Researcher: The target is a bacterial 4-hydroxy-4-methyl-2-oxoglutarate aldolase, and the site is a helix on its surface together with the neighbouring loops.

The target sequence is: MTFHTADLSDGFPDKTRVPEPLFTNYGGRVRLSGPVATVRVRDDNVLVREALETVPEGTVVVVDGGGSKRCALVGGNLAKTAAERGLGGIVVNGCVRDAHELAALDLGVLALATHPKKSAKNGTGERDVPVLLGGVEIAPGEYLYADADGLLVSPERLL

The starting design, an 84-residue minibinder, is: MTEAERAKKAYNEASARYYAAFARGGGKPAEKSEEAQRLYRQAYEKFLAYHLVLVREKKARGEEDEDDLEEELLEAALKAVRAQ

Modelled complex:
């Protein structure tokens, strides 16, 4: 279903929260939406891989990398897995890599920037906890909507 | 089925059980039921086991990838999870 975040904001002013407009879409799909699963990590992407391999179809995975620009948490291989599994999208408070591969995928992939260096593989972090994205707290099971104008977070499904 | 296919199936099944239990708890961020926590640990154990099979098979074929999880770290993590 086509939606516009501006219309959702107008229609649901008391339910929608707007993260700061910090993110660029590196993926090939302009819109992303779905129920949120969260991952909180610092320069380590084991739990990011686990989430992208296991969350249900339609899920938007929000990766809180603490805004780190020291390495990439998602590359072409993980994003391809997410696209093949029909995920709702990926939003990274941090960096991604393999931008030319991401652009070819039918998936929205939002991130702060690109970085060529891979992340650590130590398995640290937490899954399914509240995280911060652009100054907004996002909890597992809330809903995220994004298009060219930005992101909206809602405690409940709007569509 | 190959060893990798069996491990992937086990991983997918354990993950599905976790998400079913998480959904029954309303998906709330602050608290997970003890059942959901147990199922998550089981799913994570299968995740580690699957990737260990993959890494070993790739290594045996000379097809290692810099993006893969590391065999020693997977072995240590798997041992730690199974001791819980």
């Amino acid at each position: 279903m086509t939606f516009h975040t501006a219309d959702l904001s107008d229609g649901f002013p008391d339910k929608t929260r707007v993260p700061e407009p910090l993110f660029t879409n590196y993926g090939g799909r302009v819109r992303l939406s779905g129920p949120v699963a969260t991952v909180r990590v610092r320069d380590d992407n084991v739990l990011v891989r686990e989430a992208l391999e296991t969350v249900p179809e339609g899920t938007v995975v929000v990766v809180d990398g603490g805004g780190s620009k020291r390495c990439a948490l998602v590359g072409g291989n993980l994003a391809k897995t997410a696209a093949e599994r029909g995920l709702g999208g990926i939003v990274v408070n941090g960096c991604v890599r393999d931008a030319h591969e991401l652009a070819a995928l039918d998936l929205g992939v939002l991130a702060l920037a690109t970085h060529p260096k891979k992340s650590a593989k130590n398995g640290t972090g937490e899954r399914d906890v509240p995280v911060l994205l652009g100054g907004v707290e996002i909890a597992p099971g809330e809903y995220l909507y994004a298009d060219a104008d930005g992101l909206l977070v809602s405690p409940e499904r709007l569509l | 089925m190959t060893e990798a296919e069996r491990a992937k199936k086990a991983y997918n099944e354990a993950s599905a059980r976790y998400y079913a239990a998480f959904a029954r708890g309303g998906g709330k961020p602050a608290e997970k039921s003890e059942e959901a926590q147990r199922l998550y640990r089981q799913a994570y154990e299968k995740f580690l086991a699957y990737h260990l099979v993959l890494v070993r098979e790739k290594k045996a074929r000379g097809e290692e990838d810099e993006d893969d999880l590391e065999e020693e770290l997977l072995e240590a993590a798997l041992k730690a999870v199974r001791a819980q």

How do they meet?

Modeller: The binder's first two helices lie against the target helix bearing Arg49, Glu50, Glu53 and Thr54, while a binder loop reaches target Arg97 and Lys121. All structures and shifts in binding here are computed predictions, unconfirmed by measurement. Each step modifies the baseline, the best design so far.

Researcher: What happens on changing binder histidine 51 to arginine?

Modeller: His51, in helix 2, rests against target Arg49 and hydrogen-bonds to Glu53. Predicted affinity is far lower, and no reliable binding pose emerges. A longer, positive side chain may be unwelcome beside Arg49.

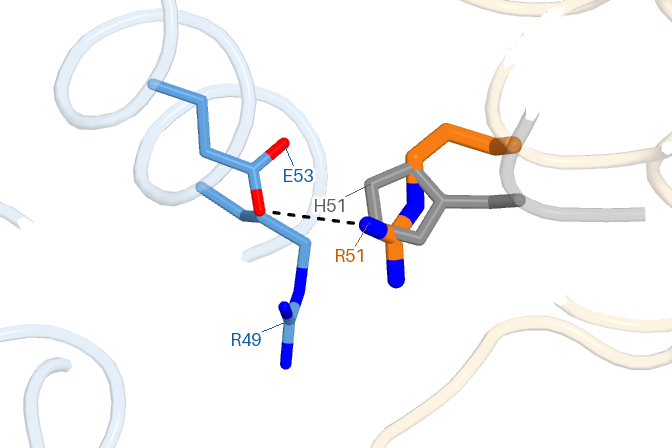
Binder histidine 51 to arginine, with the old side chain gray, the new one orange, and target Arg49 and Glu53 blue. Throughout, dashed lines are the polar contacts of just the one model drawn; the text counts only contacts that most of the models share.

Researcher: What about phenylalanine 47 to isoleucine with leucine 73 to valine?

Modeller: Phe47, in helix 2, covers target Val46, Arg49 and Glu50; Leu73, in helix 3, grazes Lys121 and Asn122. The calculation strongly disfavors the pair and cannot place the binder confidently. Both replacements are smaller and beta-branched, which could weaken packing or the helices themselves.

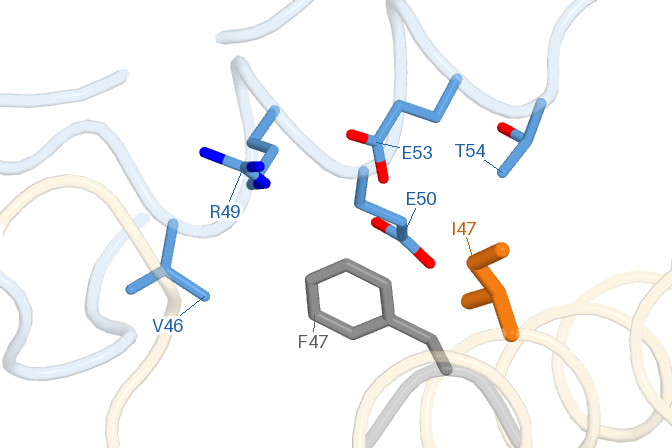
Phenylalanine 47 to isoleucine, beside target Val46, Arg49 and Glu50.

Researcher: And phenylalanine 22 to methionine with leucine 73 to phenylalanine?

Modeller: Phe22, in helix 1, lies against target Asp128 and Pro140, while Leu73 has only its glancing contacts. This step is expected to enhance affinity greatly and becomes the baseline. Phe73 settles against target Val46, Asn122 and Gly123, whereas Met22 makes no lasting contact. Binder Ser15 loses its hydrogen bond to target Thr54, and binder His51 its packing against Arg49. The new ring plausibly covers surface that leucine cannot, though the changes are not separated.

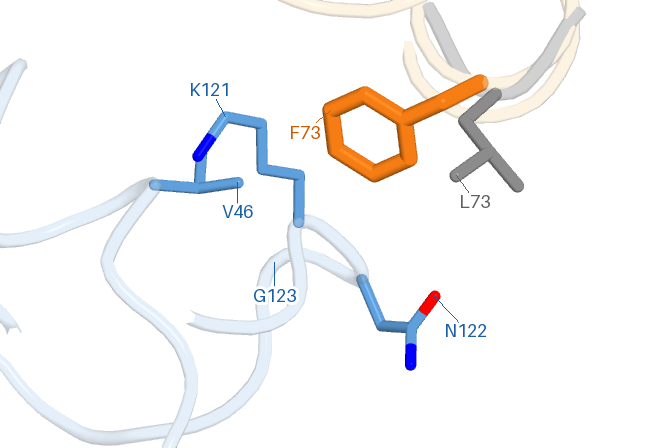
Leucine 73 to phenylalanine, with target Val46, Lys121, Asn122 and Gly123.

Researcher: How about tyrosine 19 to glutamine with proline 29 to tyrosine?

Modeller: Tyr19, in helix 1, contacts target Thr54, Val55 and Pro56 and hydrogen-bonds to Arg127. Binder loop residue Pro29 meets target Pro130 and Ala139. The pair is predicted to be neutral, so the baseline stays. Gln19 keeps only Pro56, and Tyr29 lies on target Val129 and Pro130; both positions may simply be tolerant.

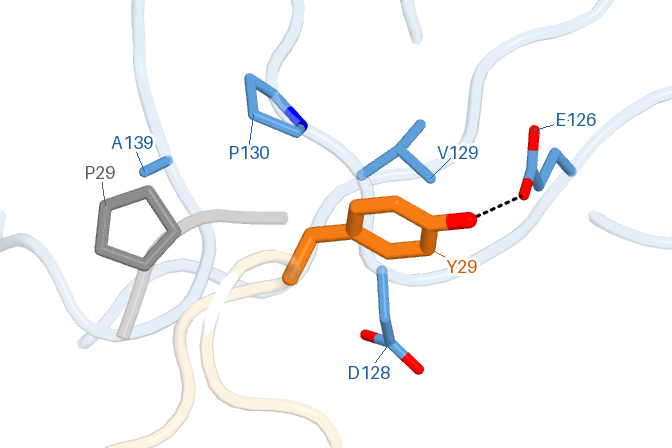
Proline 29 to tyrosine, near target Val129, Pro130 and Ala139.

Researcher: What follows from serine 15 to asparagine with histidine 51 to glutamine?

Modeller: Ser15, in helix 1, touches target Thr54, and His51 bonds to Glu53. Predicted affinity is much lower. Yet Gln51 keeps that bond, and Asn15 adds one to the Thr54 backbone. Nearby, binder Tyr11 trades its Glu53 contacts for a bond to that residue's backbone, and binder Phe47 shifts from Val46 to Glu53. These rearrangements do not clearly explain the loss.

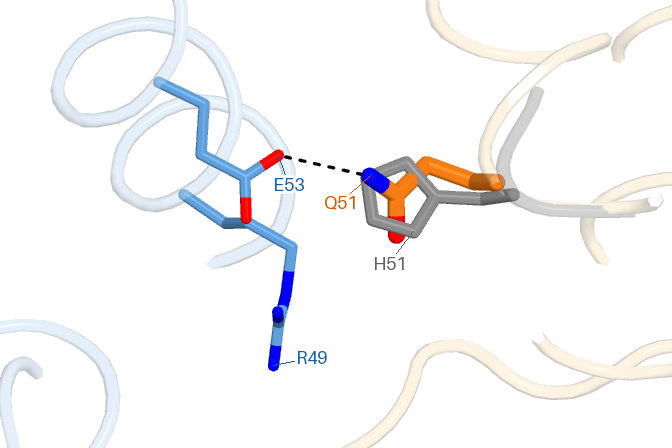
Histidine 51 to glutamine, beside target Arg49 and Glu53.

Researcher: And serine 15 to threonine with phenylalanine 73 to alanine?

Modeller: Ser15 sits on target Thr54, and Phe73 on Val46, Asn122 and Gly123. This is predicted to be strongly deleterious. Thr15 still meets Thr54, but Ala73 only brushes target Lys121, making the missing ring the likelier cause.

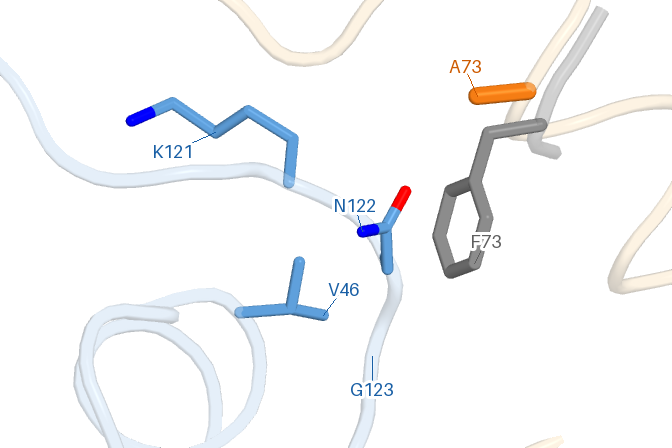
Phenylalanine 73 to alanine, with target Val46, Lys121, Asn122 and Gly123.

Researcher: What about alanine 4 to leucine with alanine 30 to glycine?

Modeller: Neither Ala4, in helix 1, nor Ala30, in a loop, touches the target consistently. The calculation favors the pair, and both enter the baseline. Leu4 makes no lasting contact, and Gly30 only skims target Asp128, Val129, Pro130 and Pro140. Contacts explain little here; glycine might let the loop bend more comfortably.

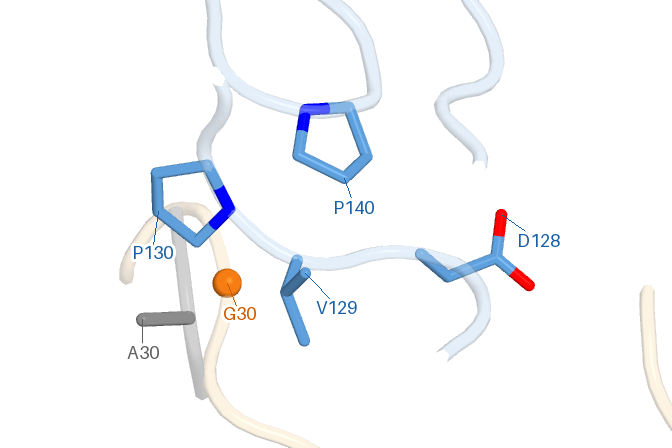
Alanine 30 to glycine, near target Asp128, Val129, Pro130 and Pro140.

Researcher: How does tyrosine 19 to leucine fare?

Modeller: Tyr19 spans target Thr54 through Pro56 and bonds to Arg127. Predicted affinity is essentially unchanged, so tyrosine stays. Leu19 touches only Pro56, suggesting that the other contacts add little net benefit.

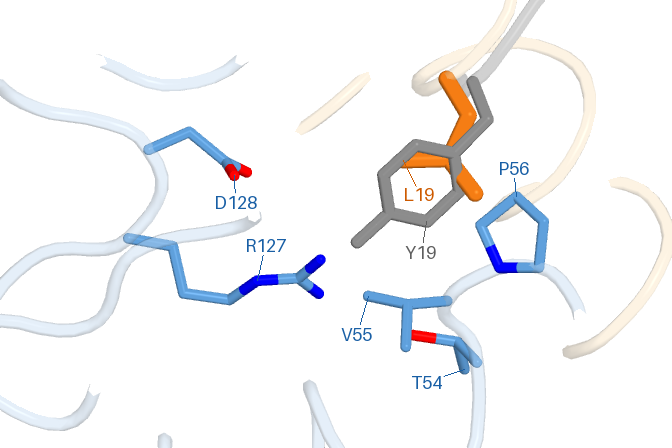
Tyrosine 19 to leucine, with target Thr54, Val55, Pro56 and Arg127.

Researcher: And phenylalanine 73 to tryptophan?

Modeller: Phe73 covers target Val46, Asn122 and Gly123. The change is predicted to be neutral and is not kept. Trp73 meets the same residues, so its larger ring apparently fits without adding anything useful.

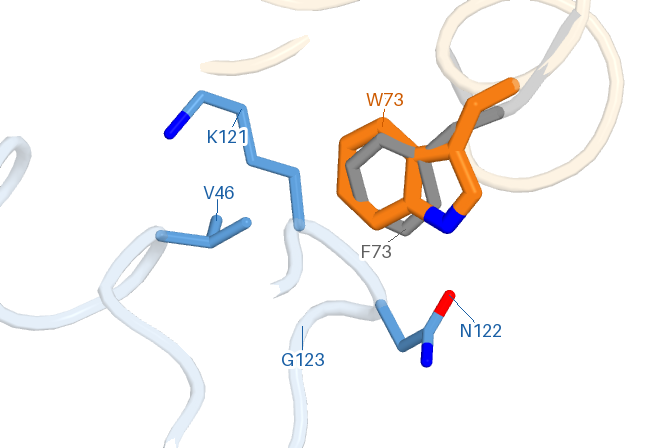
Phenylalanine 73 to tryptophan, beside target Val46, Asn122 and Gly123.

Researcher: What does methionine 22 to arginine do?

Modeller: Met22 now just grazes target Asp128. Affinity is expected to stay about level, and the baseline holds. Arg22 lies against Asp128 without forming a salt bridge, perhaps why the opposite charges bring no gain.

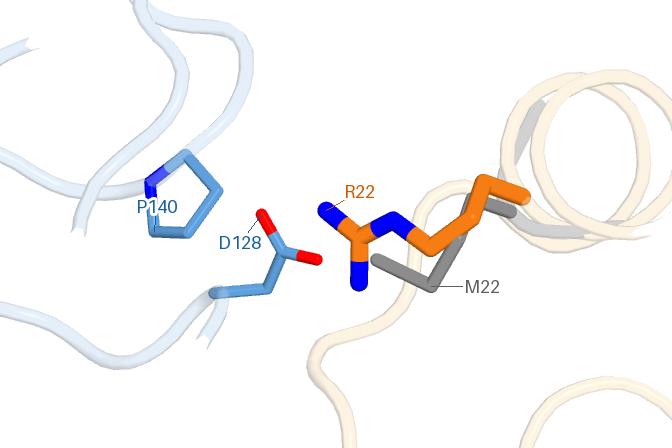
Methionine 22 to arginine, near target Asp128 and Pro140.

Researcher: And glycine 30 to asparagine with phenylalanine 47 to serine?

Modeller: Gly30 skims the target around Pro130, while Phe47 rests on Val46, Arg49 and Glu50. This step is expected to reduce affinity sharply, and it yields no dependable pose. Small, polar serine probably cannot replace the ring's packing, although losing the loop glycine may contribute.

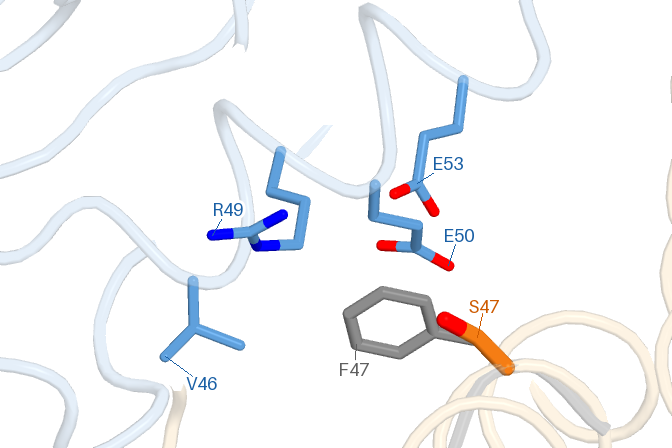
Phenylalanine 47 to serine, overlaid on the baseline pose, with target Val46, Arg49 and Glu50.

Researcher: What about tyrosine 11 to tryptophan with tyrosine 44 to phenylalanine?

Modeller: Tyr11, in helix 1, contacts target Glu53 and Thr54, hydrogen-bonding to the former. Tyr44, in helix 2, lies on target Leu47 and Glu50. The calculation shows no real preference, so both tyrosines stay. The new rings keep that packing; the bond to Glu53 goes, while binder Ser15 swaps packing for a bond to Thr54. Neither hydroxyl seems essential.

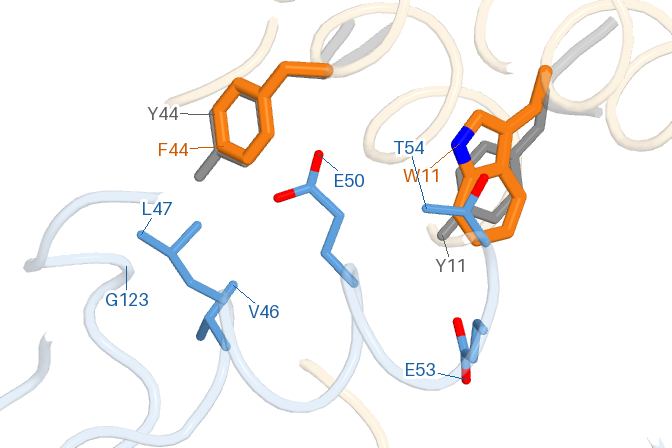
Tyrosine 11 to tryptophan and tyrosine 44 to phenylalanine, with target Leu47, Glu50, Glu53 and Thr54.

Researcher: And tyrosine 18 to asparagine with leucine 69 to asparagine?

Modeller: Tyr18, in helix 1, leans on target Asp128 and hydrogen-bonds to it. Leu69, in a binder loop, contacts target Arg49 and Lys121. Predicted affinity is far lower, with no trustworthy pose. Asparagine may be too short to reach Asp128, too polar for the hydrocarbon stems of Arg49 and Lys121, or both.

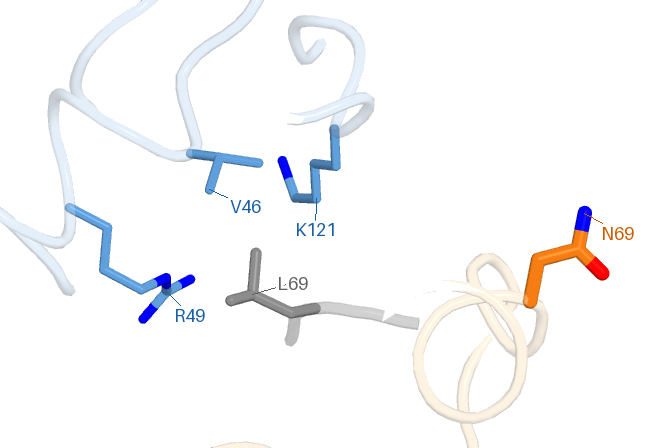
Leucine 69 to asparagine, overlaid on the baseline pose, with target Val46, Arg49 and Lys121.

Researcher: How about aspartate 68 to methionine with phenylalanine 73 to serine?

Modeller: Binder loop residue Asp68 brushes target Arg49 and Lys121; Phe73 covers the patch at Val46. The pair is predicted to be deleterious. Met68 only grazes Lys121 and Ser73 has no stable contact, again pointing to lost ring packing.

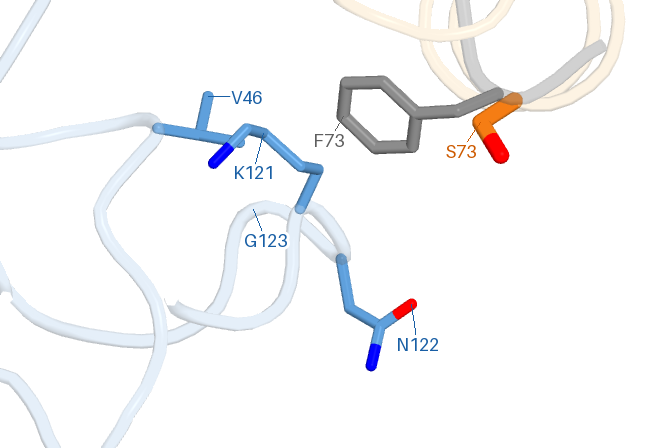
Phenylalanine 73 to serine, near target Val46, Asn122 and Gly123.

Researcher: What happens with tyrosine 18 to serine and aspartate 67 to valine?

Modeller: Tyr18 bonds to target Asp128. Asp67, in a binder loop, forms a salt bridge with target Arg97 and hydrogen-bonds to Asn77 and, through its own backbone, Arg49. The calculation heavily disfavors this step. Neither replacement holds a contact, the binder shifts, and its Tyr19 loses target Thr54, Val55 and Arg127. Either original residue, or both, may help fix the orientation.

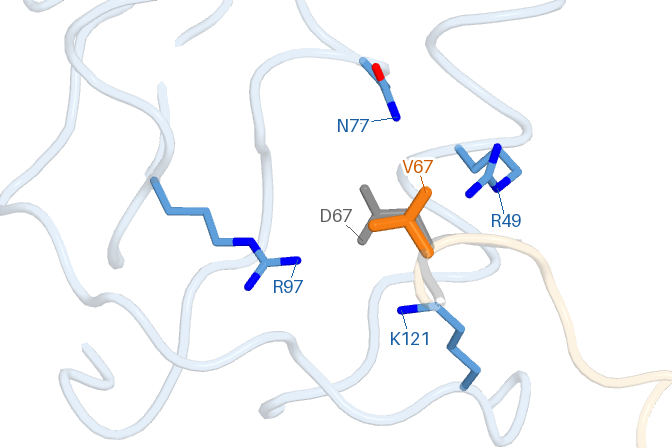
Aspartate 67 to valine, with target Arg49, Asn77 and Arg97.

Researcher: And serine 15 to threonine with phenylalanine 73 to histidine?

Modeller: Ser15 meets target Thr54, and Phe73 meets Val46, Asn122 and Gly123. Together the changes are expected to reduce affinity greatly. Thr15 keeps its contact, but His73 merely skims target Lys121 and Asn122. A smaller, polar ring seems a poor substitute, though threonine could share the blame.

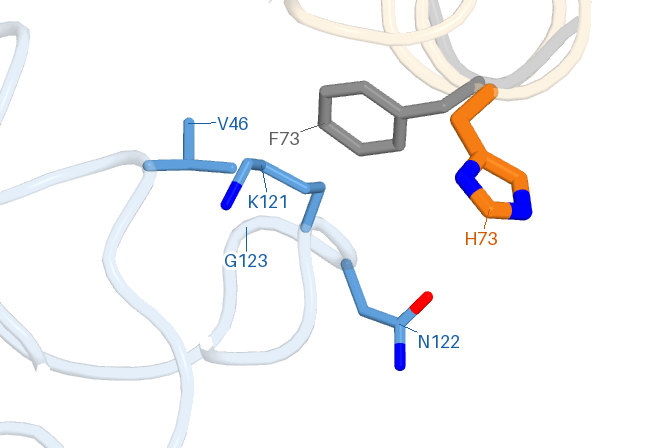
Phenylalanine 73 to histidine, with target Val46, Lys121, Asn122 and Gly123.

Researcher: What about tyrosine 11 to methionine?

Modeller: Tyr11 lies on target Glu53 and Thr54 and bonds to Glu53. The change is predicted to be beneficial and joins the baseline. Met11 touches only Thr54, but binder Ser15 regains its bond to that residue's backbone. Binder Tyr19 leaves Thr54 and gains packing and a hydrogen bond with target Asp128. A slimmer, flexible side chain may let helix 1 seat better than either aromatic ring does.

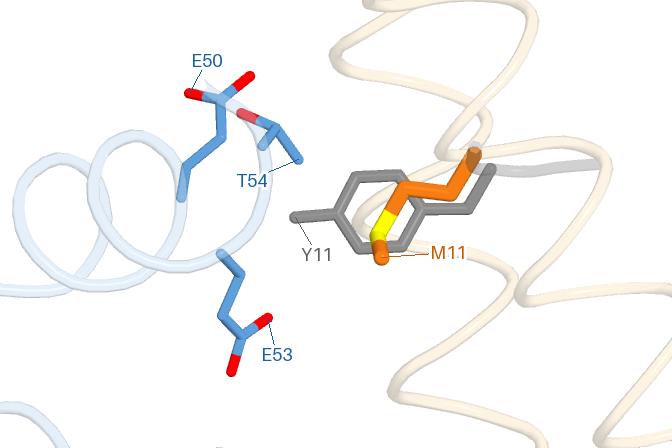
Tyrosine 11 to methionine, beside target Glu50, Glu53 and Thr54.

Researcher: And tyrosine 40 to glutamine?

Modeller: Tyr40, in helix 2, contacts target Glu50 and Arg127 and hydrogen-bonds to Glu50. Predicted affinity is about the same, so tyrosine remains. Gln40 bonds to the Arg127 backbone, and binder Lys32 gains packing and a bond to the backbone of target Asp128, possibly compensating.

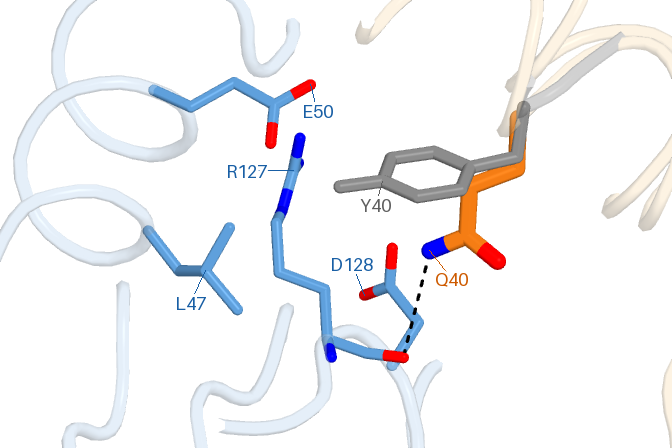
Tyrosine 40 to glutamine, with target Glu50, Arg127 and Asp128.

Researcher: Which design ranks best overall?

Modeller: The one combining Leu4, Met11, Met22, Gly30 and Phe73. Its predicted affinity is far higher than the starting design's, and its interface is modelled confidently.

Its sequence is: MTELERAKKAMNEASARYYAAMARGGGKPGEKSEEAQRLYRQAYEKFLAYHLVLVREKKARGEEDEDDLEEEFLEAALKAVRAQ

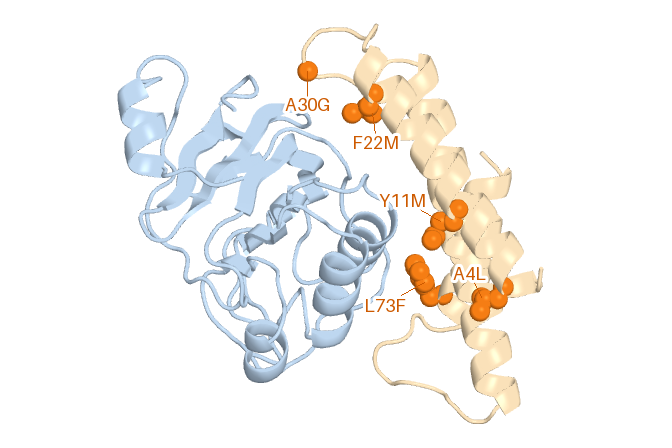
The whole final complex, target pale blue and binder pale orange, with side chains that differ from the start as orange spheres.

Researcher: So what does this target want from a binder?

Modeller: The predictions favor a large hydrophobic ring at binder position 73, phenylalanine or tryptophan, against target Val46, Asn122 and Gly123. They also favor flexible methionine at 11 beside target Thr54, and keeping Phe47 and His51 against the target helix.

On the flanks, they favor retaining binder Tyr18 for its bond to target Asp128, acidic Asp67 opposite target Arg97, and nonpolar Leu69 against target Arg49 and Lys121. Small binder Ser15 and the combination of Leu4 and Gly30 are also preferred. Evidence for these, as for Phe47, comes from paired changes, so individual contributions are uncertain. Binder positions 19, 22, 29, 40 and 44 appear more forgiving.

The calculations argue against arginine at 51, small or polar residues at 47 and 73, and giving up the flanking anchors. They also caution against judging by hydrogen bonds alone, since several can go with no predicted loss of affinity.